Designing a nanobody against a Plesiomonas DUF7079 protein

The target is a DUF7079 domain-containing protein from Plesiomonas.

Target sequence: MPVEASIAQVQHLCEALSDIFVDNVVDYHAIAVQARAFPMGQVEQLFFEWVAPVCYANALAPVPSVWAGFEPQLLWQDICHYRQYVTGGSWLRRQRVALHVFFLRQRFAADWRELRGYLP

Starting nanobody, numbered sequentially along the chain: QVQLVESGGGLVQPGGSLRLSCAASGFTFSGHAMTWVRQAPGKGPEWIATIYTNGMKIYDDSTKGRFTISRDNAKNTLYLQMTSLKPEDTALYYCAKEVSSGVDLSNIPKDYRGPGTQVTVSS

Structure prediction before any mutation:
Amino acid sequence: MPVEASIAQVQHLCEALSDIFVDNVVDYHAIAVQARAFPMGQVEQLFFEWVAPVCYANALAPVPSVWAGFEPQLLWQDICHYRQYVTGGSWLRRQRVALHVFFLRQRFAADWRELRGYLP
Amino acid sequence: QVQLVESGGGLVQPGGSLRLSCAASGFTFSGHAMTWVRQAPGKGPEWIATIYTNGMKIYDDSTKGRFTISRDNAKNTLYLQMTSLKPEDTALYYCAKEVSSGVDLSNIPKDYRGPGTQVTVSS
Repeated sequence: MPVEASIAQVQHLCEALSDIFVDNVVDYHAIAVQARAFPMGQVEQLFFEWVAPVCYANALAPVPSVWAGFEPQLLWQDICHYRQYVTGGSWLRRQRVALHVFFLRQRFAADWRELRGYLP
Repeated sequence: QVQLVESGGGLVQPGGSLRLSCAASGFTFSGHAMTWVRQAPGKGPEWIATIYTNGMKIYDDSTKGRFTISRDNAKNTLYLQMTSLKPEDTALYYCAKEVSSGVDLSNIPKDYRGPGTQVTVSS
């Protein structure tokens, strides 16, 4: 698939990716079904730069507030607000964001490698 | 000062095509996501598509396949190629800086949007 997507396709993939941050058994095959419509580089970017920043705290919390799955509409709102925050910010905010993404890439590298094993 | 100026609107028959342009100045164009929004008479604003700095394009479901968003960072210009136009597409089309589908479109600051270009699809 090219870099063009409907909003529904992107929302469904982000919802699927968010399952990695819920304290449950992750169905990587189901996530991969949603992800195969996208180039792998876009899936990786959506995972680390779109979904992980708004979901990571749940995976790190001793008592996660999200245990059955992220609410799709709230998830998308959080993603959109975060993307606007990131892209509308000053140089310093962009540097802090870059450091945060670096942390997320290190912390969730194994989860990404697992998912990548299901992608073509 | 951020400035966005749309052009390319006009009167077109159903089934026709138009290409809208949005000339940007006063900011680093390549560093920002850009969006097309439309507003028909008597209706609220409607998000159409966003193009992100990484080249990803996300479309509203109703216009995907008919509308194509693109950008030329060398010319600081955002584009909307519209095909298979319908009377329902009649609206004022404007571009916006950093706006996405999940935010309140009615409160876009003036320096984050242009004044718009009218598209009228009519027999």

All structures and binding effects here come from computation, not from experiment.

Round 1 tries Y52M in the binder's CDR2, and the predicted effect on binding is detrimental. Y52 rests against the target's W50, while the methionine variant has no reliable pose. A flexible chain may be a poor replacement for a flat ring beside tryptophan. The starting design remains the baseline.

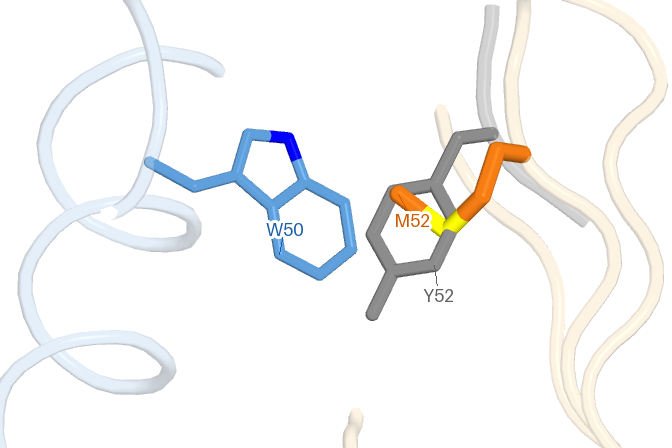
Y52M beside target W50, with the old side chain in gray, the new one in orange and the target's residues in blue. Only one of the repeated predictions is pictured each time, with dashes for its possible hydrogen bonds; the description keeps to bonds found in a majority of the models.

Round 2 makes S100A+G102H in CDR3, and predicted affinity turns out about the same. Position 100 grazes target C80 as serine, and C80 and Q84 as alanine. Position 102 trades faint contact with target C80 and H81 for faint contact with W76. Little is gained or lost, and neither substitution is kept.

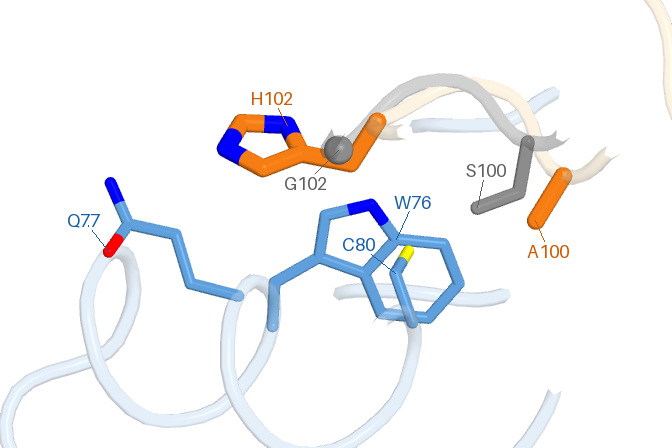
S100A+G102H with target W76, Q77 and C80.

For H32Y+E98G in round 3, the computed change in binding is negligible. In CDR1, H32 only brushes target T87 and R94, whereas tyrosine packs against T87 and G88 and hydrogen bonds to the G88 backbone. In CDR3, glycine gives up E98's packing on target T87 and its hydrogen bonds to T87 and Q84. Gain and loss may cancel, or both may be minor. The baseline stays.

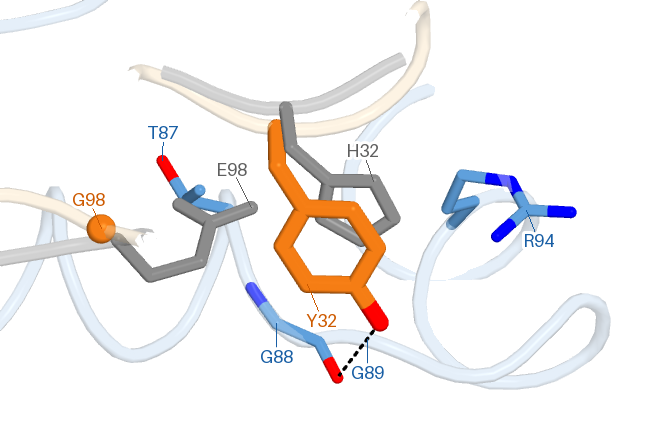
H32Y+E98G with target T87, G88, G89 and R94.

Round 4 brings I58L+S100F, which is predicted to strongly disfavor binding. The binder's I58, in CDR2, sits against a hydrophobic patch formed by target I7, V10 and W50, while S100 hardly reaches target C80. The variant cannot be placed with confidence, and this pair alone does not show which substitution is responsible. Both are dropped.

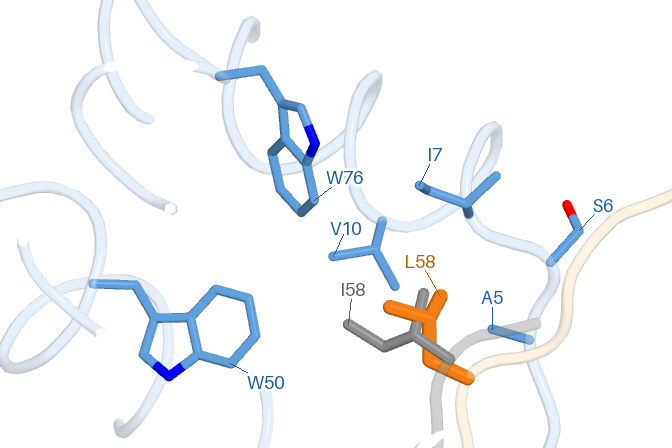
I58L with target I7, V10, W50 and their neighbors.

With S100K in round 5, binding is expected to deteriorate sharply. A small serine at the edge of target C80 becomes a long, positively charged lysine, and no trustworthy pose emerges. The same target helix carries R83, so charge repulsion is one possible cause. Serine stays.

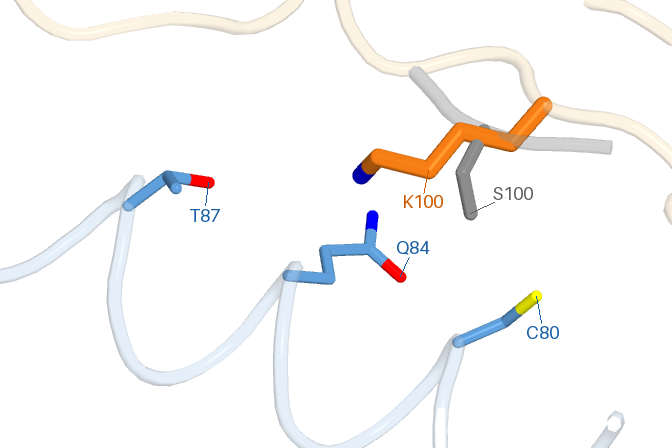
S100K with target C80, Q84 and T87.

Round 6 tests G31Y+M56V, and the modelled grip on the target loosens greatly. G31 in CDR1 only skims target R94, but M56 in CDR2 lies against target Q42 and W50. Valine may lack methionine's reach, or tyrosine may be too bulky where glycine was. Without a dependable pose the question stays open, and the pair is discarded.

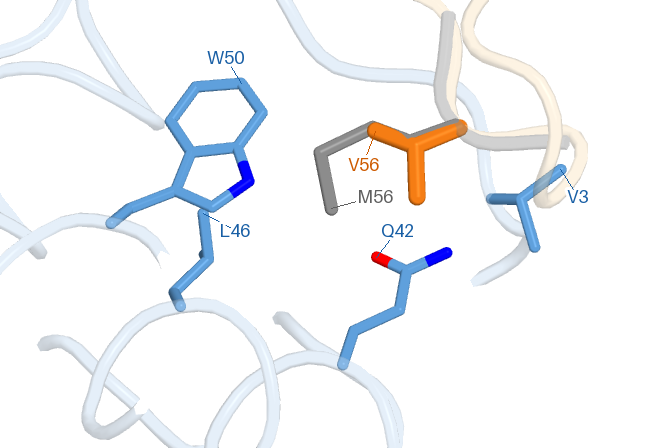
M56V, with the variant laid onto the earlier design's pose, near target Q42, L46 and W50.

Round 7 takes I58L alone, and its predicted effect is unfavorable. Isoleucine's packing against target I7, V10 and W50 gives way to an uncertain pose. Leucine is the same size and similarly hydrophobic but branches one carbon farther out, so the patch appears to select for shape. The drop is smaller than in round 4, suggesting that S100F adds harm there. I58 is retained.

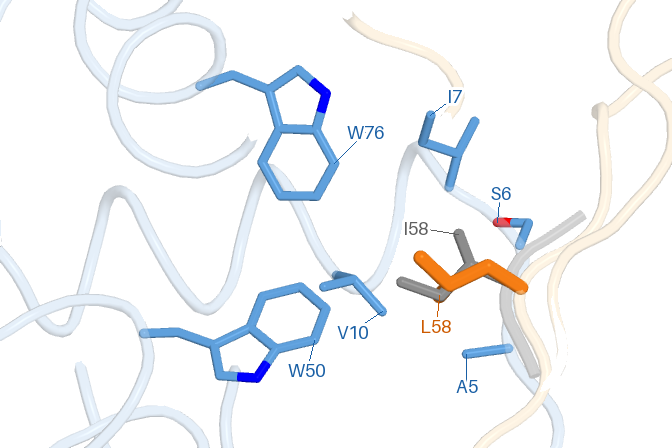
I58L among target I7, V10, W50 and W76.

After H32Y+N54G in round 8, computed affinity is essentially unchanged. Y32 again settles against target T87 and G88. In CDR2, glycine loses N54's hydrogen bond and packing with target Q45, and elsewhere the binder's E98 loses its hydrogen bond to target T87. Tyrosine has now added contacts in two pairings without a net benefit, and the baseline holds.

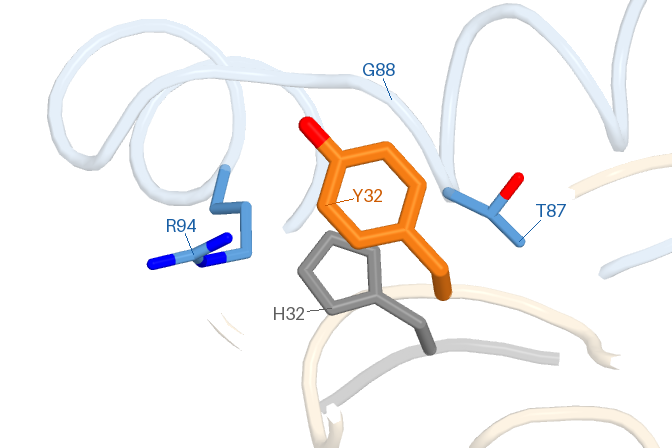
H32Y with target T87, G88 and R94.

For G31D in round 9, the predicted change in binding is an increase. Glycine makes only glancing contact with target R94, and aspartate holds no steady contact in this model, so direct contacts do not explain the gain. A negative charge near that arginine could help through longer-range attraction. G31D is carried forward as the new baseline.

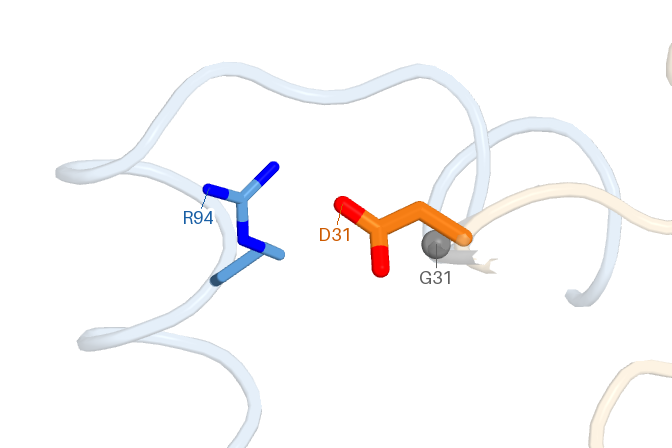
G31D with target R94.

Round 10 introduces M56S+K57Y in CDR2, which weighs heavily against binding in the prediction. In the baseline, M56 touches target Q42, L46 and W50. K57 lies along target E4, forms a salt bridge with it, and makes backbone hydrogen bonds to target V3 and A5. The variant has no clear pose and is rejected. Losing the hydrophobic surface, the positive charge or both could account for this.

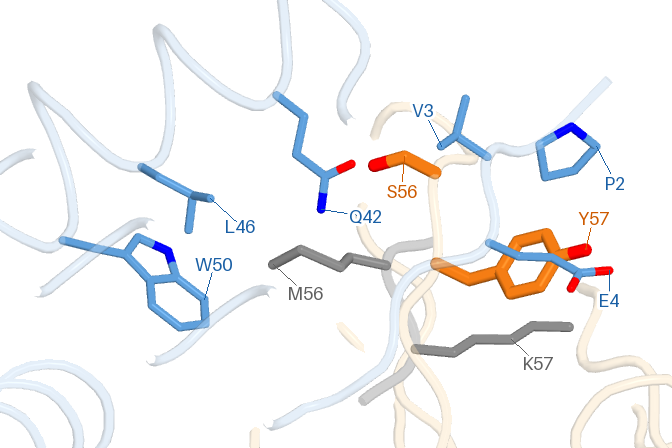
M56S+K57Y with target V3, E4, Q42, L46 and W50.

With E98L in round 11, predicted binding persists at about the same level. Leucine keeps the backbone hydrogen bond to target Q84 and the packing on T87, and adds packing against R83 and Q84. The glutamate's charge seems dispensable, and the extra contact with this helix brings no evident reward. The substitution is not adopted.

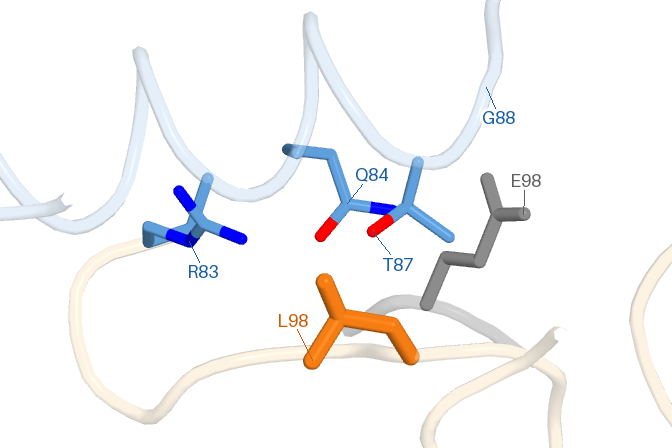
E98L with target R83, Q84, T87 and G88.

Round 12 combines Y59W+G102L, and the computed grip becomes much looser. Y59 in CDR2 leans on target E4 and pairs its backbone with those of target A5 and I7. G102 lightly touches target W76, Q77, C80 and H81. Added bulk could disturb either spot, but the variant's placement is too uncertain to say which. Neither substitution is kept.

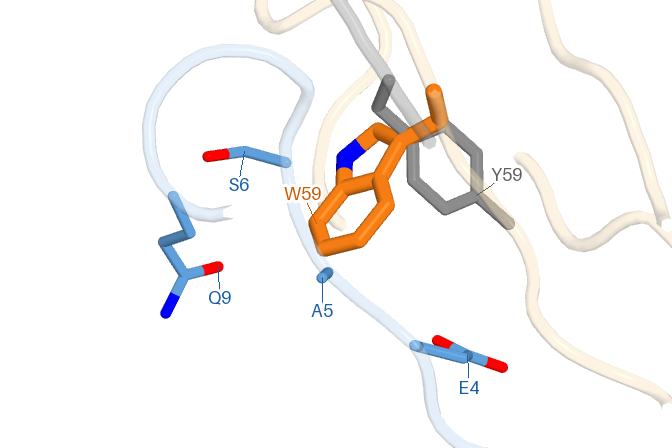
Y59W with target E4, A5, S6 and Q9.

Round 13 tries M56Y+K57L, and the predicted effect is severely detrimental. No reliable pose replaces M56's contacts with target Q42, L46 and W50 or K57's salt bridge to target E4. This round and round 10 both remove the lysine, which is consistent with its charge mattering, but both also remove the methionine. The baseline is unchanged.

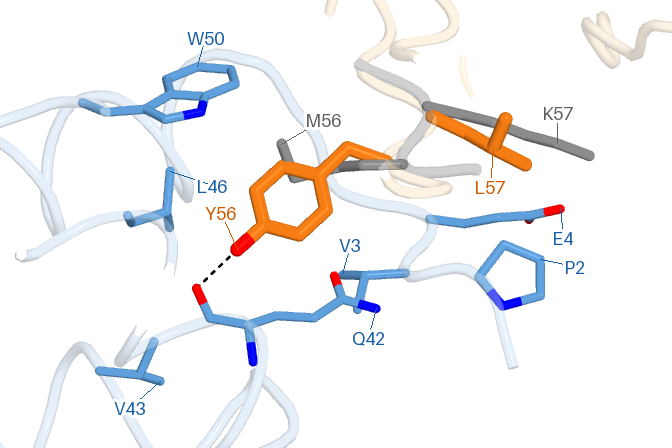
M56Y+K57L with target E4, Q42, L46, W50 and their neighbors.

Following N54I+I58M in round 14, modelled affinity turns out far lower. An isoleucine side chain cannot make N54's hydrogen bond to target Q45, and methionine may fit target I7, V10 and W50 less snugly than the stiffer I58. The bound arrangement is unresolved and the two effects cannot be separated. The pair is set aside.

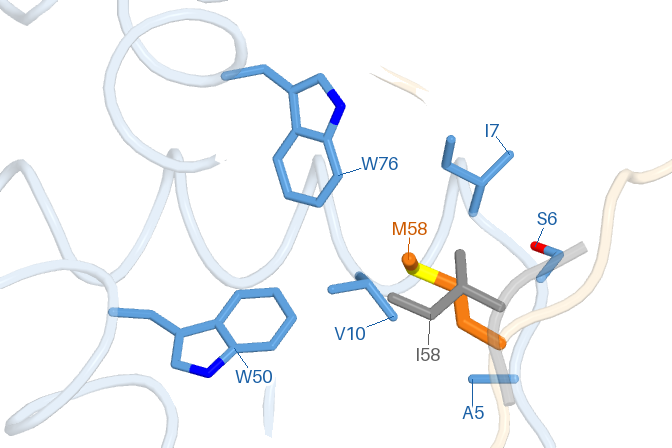
I58M with target I7, V10, W50 and W76.

For I58Y in round 15, the computed change in binding is a large decrease, again without a convincing pose. A broad ring with a polar hydroxyl probably cannot fit where isoleucine meets target I7, V10 and W50. Together with the leucine result, this suggests a site with narrow shape requirements. I58 stays.

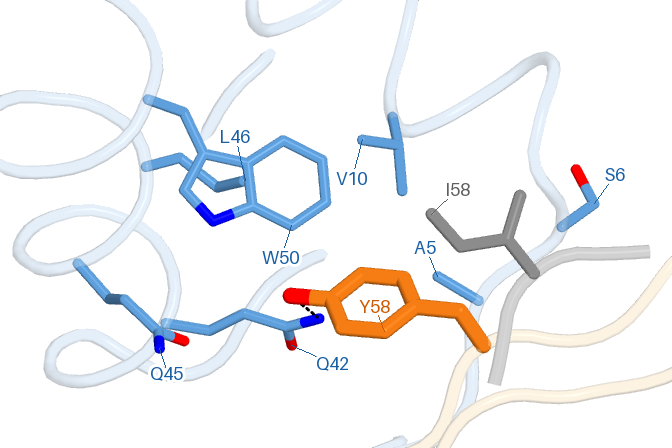
I58Y with target V10, Q42, Q45, L46 and W50.

Round 16 places S100Q in CDR3, with a roughly neutral predicted influence on binding. In the current baseline, serine packs against target C80, and glutamine packs against R83 instead. Tolerance of this fairly long, uncharged residue fits the idea that lysine's problem in round 5 is charge, although the baselines differ. Serine is retained.

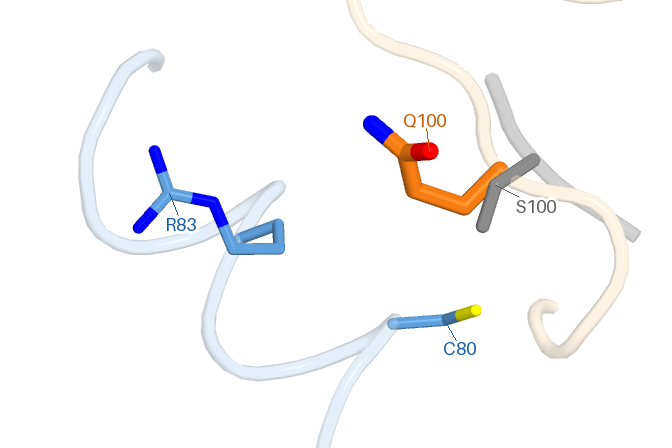
S100Q with target C80 and R83.

With E98G+S101V in round 17, binding is predicted to improve greatly. S101 offers a hydrogen bond to target W76, whereas valine nestles against target I7, W50 and W76, joining the hydrophobic patch that the binder's I58 also uses. G98 loses the packing on target T87 but keeps the backbone hydrogen bond to Q84.

Other contacts shift too. The binder's S100 moves from target C80 to R83 and gains a backbone hydrogen bond to Q84. Framework residue K64 gains a hydrogen bond to target Q9, while the binder's K57 loses its backbone bond to target V3. Burying valine is a plausible source of the gain, since E98G brings no net benefit in its round 3 pairing, but neither substitution is tested alone. Both enter the baseline.

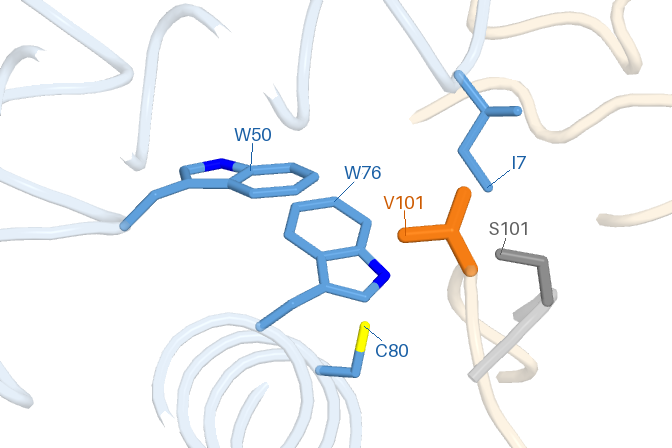
S101V, with the old binder laid onto the new pose, among target I7, W50, W76 and C80.

Round 18 tests G102W, and the predicted grip loosens dramatically. Glycine scarcely meets target C80, while tryptophan presses against I7 and C80, and the binder's K57 regains its backbone bond to target V3. However, the binder's G98 and S100 both lose their backbone hydrogen bonds to target Q84, and K64 loses its bond to target Q9. The large ring seems to make its contacts by pushing CDR3 out of position. Glycine stays.

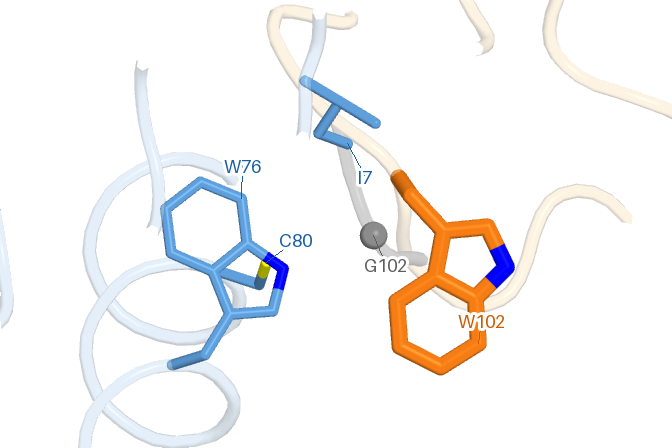
G102W with target I7, W76 and C80.

The best design in the series is the round 17 variant, G31D+E98G+S101V relative to the start. It is predicted to bind far better than the starting nanobody, and its interface is modelled with confidence.

Final sequence: QVQLVESGGGLVQPGGSLRLSCAASGFTFSDHAMTWVRQAPGKGPEWIATIYTNGMKIYDDSTKGRFTISRDNAKNTLYLQMTSLKPEDTALYYCAKGVSVGVDLSNIPKDYRGPGTQVTVSS

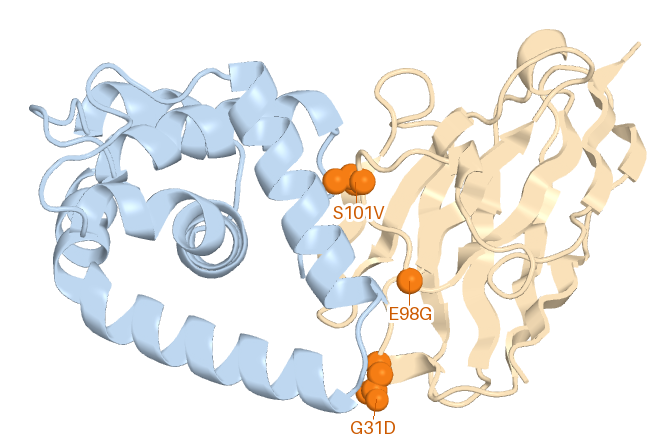
The final complex, with the target in pale blue, the binder in pale orange and the side chains that differ from the start as orange spheres.

The predictions favor a binder that covers the target's hydrophobic patch of I7, V10, W50 and W76 with closely fitting side chains. On the binder, that means isoleucine at 58, an aromatic ring at 52 and probably a compact hydrophobic residue such as valine at 101, supported by M56 and framework W47.

Around that core, the favored design matches the target's charges and backbone. Binder K57 pairs with target E4, and binder D31 forms a salt bridge with target R94 in the final model. The binder's Y59 bonds backbone to backbone with target A5 and I7, and its N54, D61 and K64 hydrogen bond to target Q45, S6 and Q9, respectively. CDR3 holds target Q84 through the backbones of positions 98 and 100, so 98 can do without a side chain, while 100 accepts small or uncharged polar ones.

The predictions argue against reshaping the binder's I58, trading the ring at 52 for methionine, replacing M56 and K57 together, or putting lysine, and probably phenylalanine, at 100. They also disfavor tryptophan at 102, though histidine is tolerated there in one pairing. Extra contact at 32 or 98 shows no clear benefit. What this target appears to reward is a snug fit on its hydrophobic patch that preserves the key hydrogen bonds around it.